Recognition of a Rhodococcus DUF4913 protein by a nanobody

The nanobody covers a patch of helices and loops on the DUF4913 domain-containing protein of Rhodococcus opacus. This surface presents a methionine and a cluster of aromatic rings, with polar and charged side chains nearby.

The target sequence is: MNPDGPTPVDVAELLDRIADLEKRLAATGDRQDMFAQALDAFEGAVHSAAAVDVAALAADDKDDTEQDRQPEKIDMAVLYDWVHTHVGKWAQRKIPRSATGTSGMRWCPWWFQHPEAVSRFEALRRAWTVCVRAKDPTAMAVYFRDFYDRTLDALTSETGPFHACSPAGHRDTEFVPIAEPPWEGDPHGPTHTDDVPSRSA

The starting nanobody is: QVQLQESGGGLVQPGGSLRLSCAASGSTSSINVYGWYRQAPGKQRELVAAIISGDITAYADSVKGRFTISRDNAKNTVYLQMNSLKPEDTAVYYCTAQVNAGARVYWGQGTQVTVSS

Co-folded model of the target and the binder:
Amino acid sequence: MNPDGPTPVDVAELLDRIADLEKRLAATGDRQDMFAQALDAFEGAVHSAAAVDVAALAADDKDDTEQDRQPEKIDMAVLYDWVHTHVGKWAQRKIPRSATGTSGMRWCPWWFQHPEAVSRFEALRRAWTVCVRAKDPTAMAVYFRDFYDRTLDALTSETGPFHACSPAGHRDTEFVPIAEPPWEGDPHGPTHTDDVPSRSA
Amino acid sequence: QVQLQESGGGLVQPGGSLRLSCAASGSTSSINVYGWYRQAPGKQRELVAAIISGDITAYADSVKGRFTISRDNAKNTVYLQMNSLKPEDTAVYYCTAQVNAGARVYWGQGTQVTVSS
């Protein structure tokens, strides 16, 4: 096997190399344990979520150079799937079949037709992605108490965005915006050209 | 601004098929959701199908399994394939496009579908 035969110096060098390889293997094992913990958290999130967009999670990990200088765009496909999984298929609520003549919670199967619902569910989804990955074992309890319950209560209120809707469908009803008095510096106030009748180009 | 033009409506016998088309023009890259509404005489408009970001589809229970919404991104066109048509499907069908997380919804002019013997 070794016609050139190891010498005492060669054996010592081999032992040093073995020790170095063992140290590197242990460091690799530590990194693998970190990745295993991350994968376990991710797999737990997927099981509780049923359908998480892996590309969106990977993009979040790579955003070191993209500062939050701008609002993030809402990916409607990701949001729809998330709401379907974590609200529509999961939440158990008593919702009347008709909005007319009944009191109680309101729901719209076409919730994405409501801009307020889209915004609130996106905020909820983002809170969920943080809480489900948190190492604090109470993070999900806080999520349900502070974010999920409040979001669902606001949306399903008889005076909320789904007030005219029911499990039978979406009612395309104009929702009168809350009127605000004009104030100085408001771009839509009386001092701006948008409000000046028939004036100059 | 987004403009929508529907076509493909007409008269068809019960059990027949029609394919509606909706050509979108203008600022179409900002559209998140396309939808098809219908309004029968004396009834309120109802949303019957939606396509979200090109491949997620949703249907009203009354049309599920019979209607299929699809999109051709190259043509900026959305389709509603309507099979096994029933007299109760008789309505004006409207295409919609939703932008800015639903803050703006654009409507087409509508196309008549009549299902009658």

The structures and binding effects described here are all predicted by computation, and none has been measured. Numbering runs sequentially along each chain and follows no antibody scheme. Each mutant is built on and compared with the baseline, the best design up to that point.

The first mutant, A50Q+I52N, comes out far behind the starting design in the prediction. Both positions lie in CDR2, where A50 rests against target W110 and F112, and I52 against target M76, A77, Y80 and F112. The mutant cannot be placed reliably on the target. Burying two amides against this largely nonpolar surface is probably costly, but their effects cannot be separated.

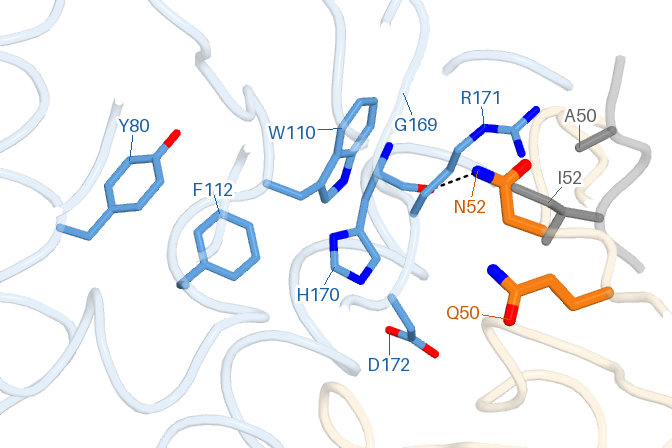
A50Q+I52N is shown near target Y80, W110 and F112, with old side chains in gray, new ones in orange and target residues in blue. Only one of the repeated predictions is pictured each time, with dashes for its possible hydrogen bonds; some don't hold up in repeat predictions, and the text doesn't count them.

I52W is predicted to be strongly deleterious. The isoleucine's four contacts give way to a complex of uncertain geometry. Tryptophan is also hydrophobic, so the likely difficulty is fitting a broad, rigid indole where a compact branched chain sits.

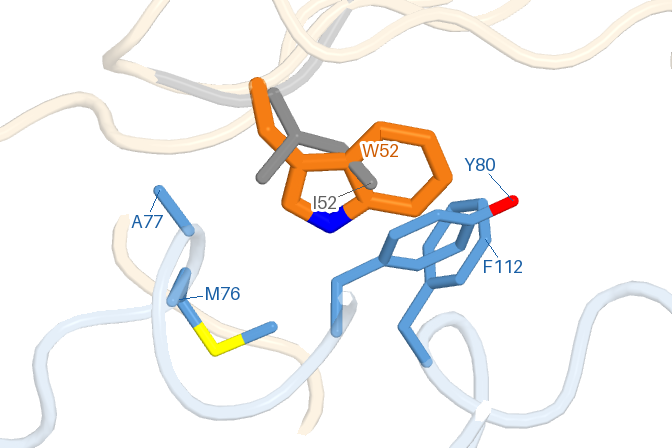
I52W is laid onto the baseline pose beside target M76, A77, Y80 and F112.

With V33A, in CDR1, predicted binding is greatly reduced. The valine lies against target M76 and F112, whereas the alanine mutant has no dependable binding mode. Removing two methyl groups may leave a gap in the packing.

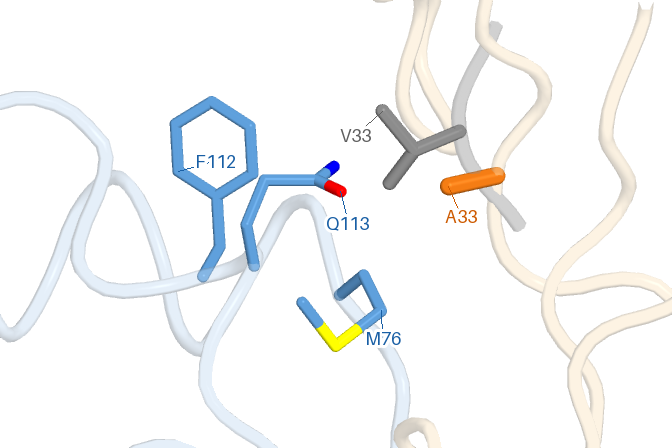
V33A appears with target M76, F112 and Q113.

A101G, in CDR3, is predicted to be neutral and is not kept. Alanine presses on target V118, while glycine only grazes that residue and target I74, M76 and P115. The methyl contact seems to contribute little.

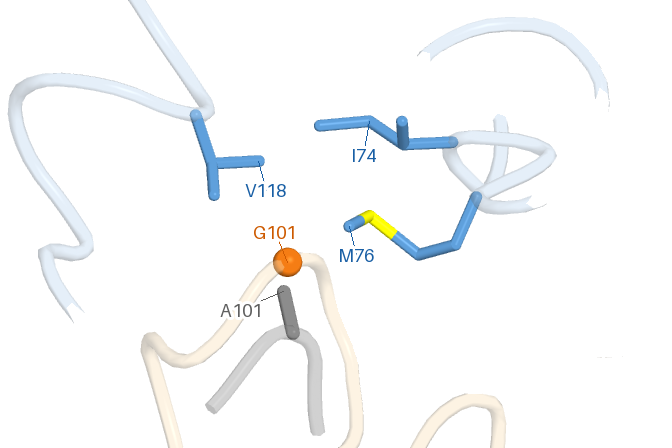
Target I74, M76 and V118 are drawn around A101G.

V33I is predicted to be severely damaging. It adds just one carbon to the side chain that meets target M76 and F112, yet no trustworthy complex emerges. Since shrinking and enlarging the valine both fare badly, this position appears to demand a close match in size.

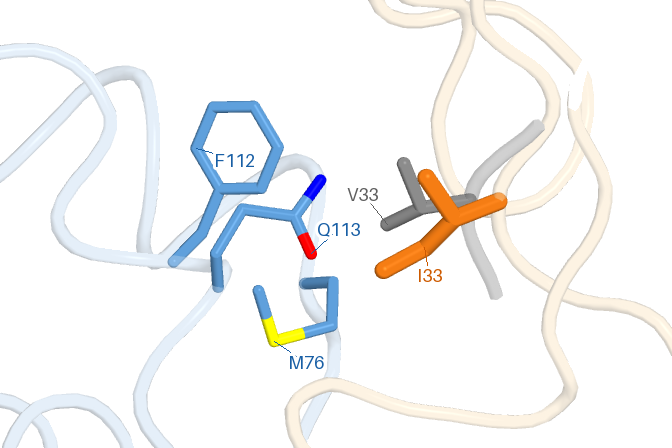
V33I is shown beside target M76, F112 and Q113.

I56L, in CDR2, comes out behind in the prediction. Isoleucine covers A77 and Y80 on a target helix, and the placement of the leucine mutant is uncertain. The two residues are isomers, which suggests that the position of the branch matters, either for packing or for the shape of the loop.

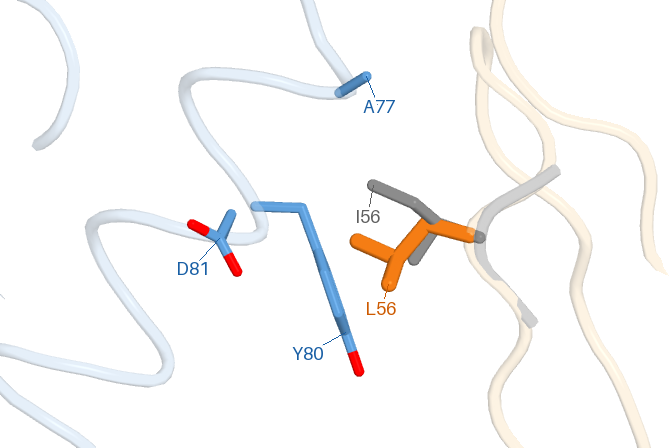
I56L is overlaid on the baseline pose near target A77, Y80 and D81.

Predicted binding is improved by A58P, which becomes the baseline. Alanine at this CDR2 position touches only target W110, while proline reaches target F112 as well. Proline rings often sit well against aromatic faces, and this wider contact, perhaps helped by a stiffer backbone, may explain the gain.

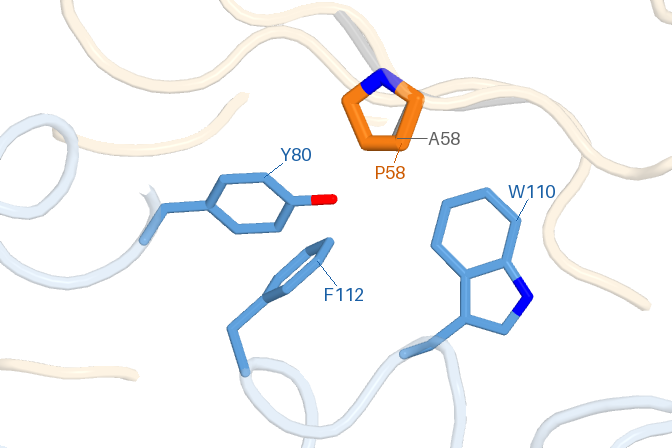
A58P is shown with target Y80, W110 and F112, the previous binder laid onto the new pose.

I52L+P58F falls far behind the new baseline in the prediction. It alters both the isoleucine lying on target M76, Y80 and F112 and the proline lying on target W110 and F112, and leaves no well-defined complex. The shifted branch, the bulky phenyl ring or both could spoil the fit.

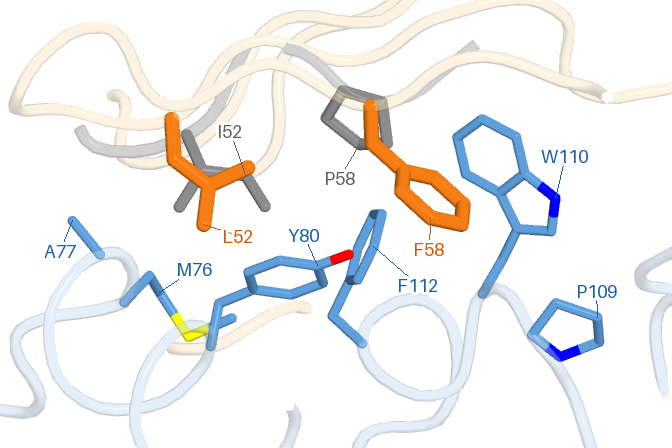
I52L+P58F appears among target residues including M76, Y80, W110 and F112.

A101Y leaves predicted binding essentially unchanged, and the baseline stands. Tyrosine keeps the alanine's contact with target V118, extends to target I74 and M76, and forms a hydrogen bond to the I74 backbone. Binder N32 and V33, however, lose touch with M76, so the gains and losses may cancel.

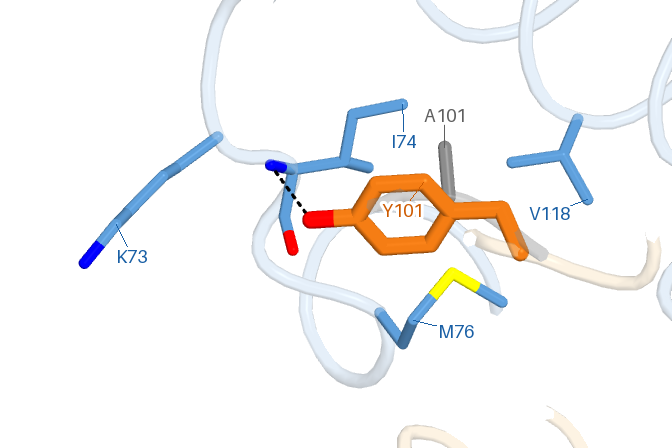
A101Y is drawn with target K73, I74, M76 and V118.

P58L is predicted to be tolerated, with no advantage that would displace proline. Leucine retains the contacts with target W110 and F112 and adds target Y80, while binder A50 gains contact with W110. Because leucine does about as well, nonpolar coverage probably matters more here than proline's rigidity.

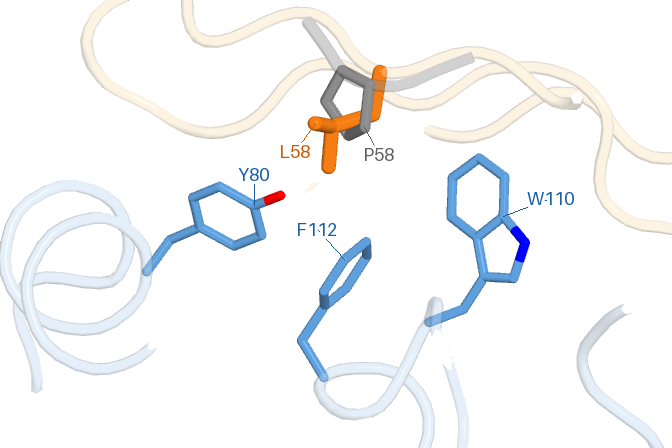
Target Y80, W110 and F112 are shown around P58L.

Q98N, in CDR3, is predicted to be beneficial and joins A58P in the baseline. Glutamine forms hydrogen bonds to target Q113 and to the backbone of target F112, and the shorter asparagine keeps only the first. The nanobody shifts, and its framework residue Y37 also loses a bond to Q113. These losses do not explain the improvement, although a shorter amide might let the surfaces settle more comfortably.

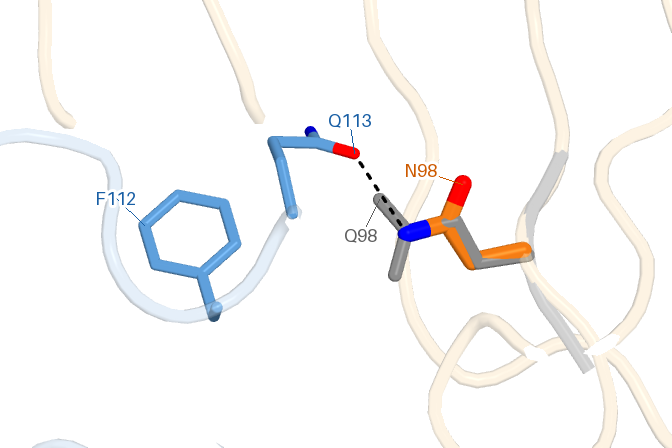
Q98N appears beside target F112 and Q113, with the previous binder laid onto the new pose.

On this baseline, A101F reduces predicted binding. Where alanine meets only target V118, phenylalanine also reaches target I74 and M76, but the nanobody moves and its N32 and V33 part from M76. Unlike tyrosine, this ring makes no hydrogen bond to I74, which may leave those losses uncompensated. The comparison is imperfect because the tyrosine mutant lacks Q98N.

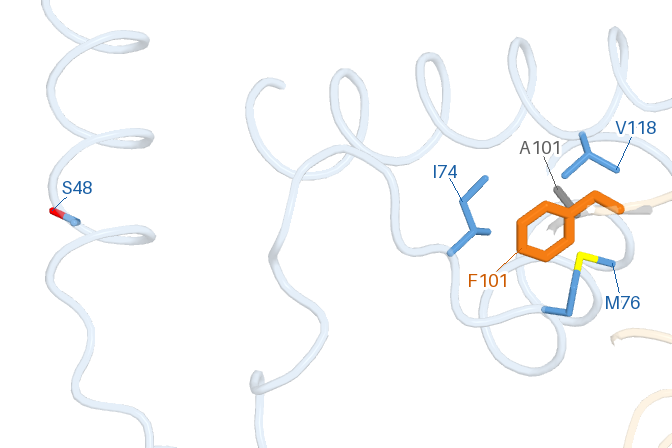
A101F is shown with target S48, I74, M76 and V118.

A50R is predicted to be highly deleterious. The small CDR2 alanine tucks against target W110 and F112, and with arginine there the nanobody finds no convincing orientation. A long, charged side chain probably cannot be accommodated so close to these rings.

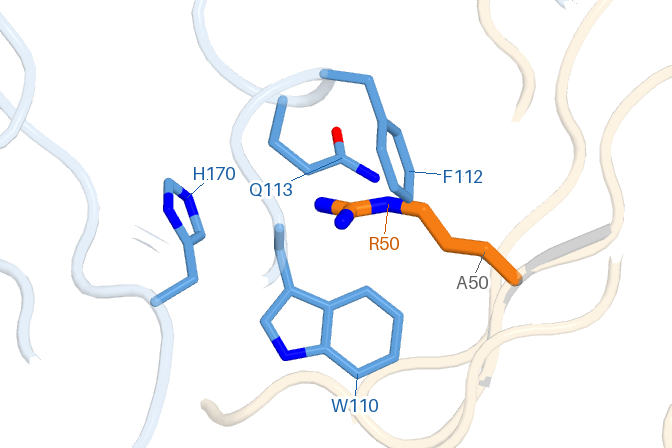
A50R is laid onto the baseline pose near target W110, F112, Q113 and H170.

R104H, in CDR3, comes out about level in the prediction and is not carried forward. Although the nanobody shifts, neither arginine nor histidine makes a lasting contact with the target, consistent with a peripheral position.

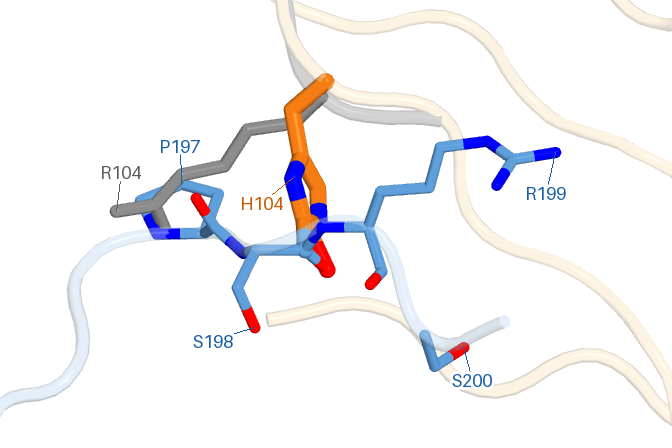
R104H is drawn with target P197 through S200, the previous binder laid onto the new pose.

A101Y+R104T is predicted to be advantageous, and both mutations enter the baseline. Tyrosine again adds packing with target I74 and M76 to the alanine's contact with target V118, and bonds to the I74 backbone. Binder N32 and V33 again lose M76, while binder Y37 regains its hydrogen bond to target Q113. Threonine, like the arginine it replaces, has no persistent partner on the target. A101Y alone is predicted to be neutral without Q98N, so the gain could reflect that changed background, an indirect effect of R104T, or a combination.

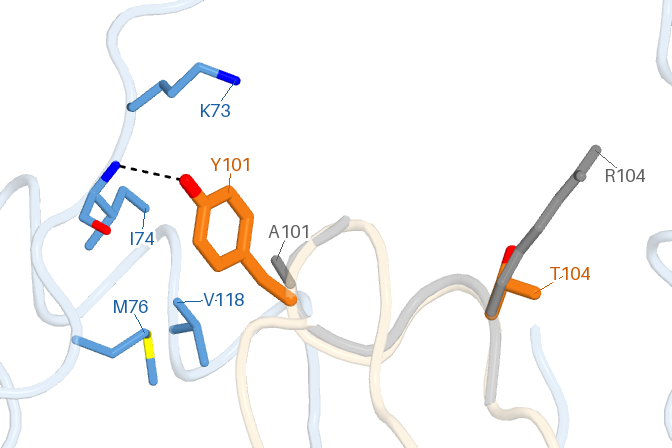
A101Y+R104T is shown with target K73, I74, M76 and V118, the previous binder laid onto the new pose.

The best design overall is A58P+Q98N+A101Y+R104T, which comes out far ahead of the starting nanobody in the prediction and has a confidently modelled interface.

Its sequence is: QVQLQESGGGLVQPGGSLRLSCAASGSTSSINVYGWYRQAPGKQRELVAAIISGDITPYADSVKGRFTISRDNAKNTVYLQMNSLKPEDTAVYYCTANVNYGATVYWGQGTQVTVSS

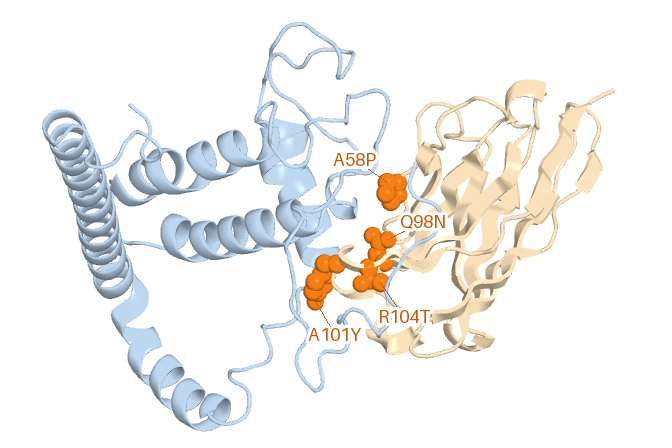
The whole final complex shows the target in pale blue, the nanobody in pale orange and the mutated side chains as orange spheres.

The predictions favor a binder that covers target M76, Y80, W110 and F112 with closely fitted nonpolar side chains. On the nanobody, that means valine at 33, alanine at 50, isoleucine at 52 and 56, and proline or leucine at 58, supported by framework L47. Polar contacts complete the site: binder Y37 and a short amide at 98 form hydrogen bonds to target Q113, and binder R45 makes a salt bridge with target D172. At binder position 101, a tyrosine that both packs and bonds to the target backbone is favored in the company of N98 and T104. The changes to avoid are resizing V33, moving the branch of I56, using phenylalanine at 101, and bringing bulky or polar side chains to positions 50 and 52, where the nanobody meets the target's aromatic cluster.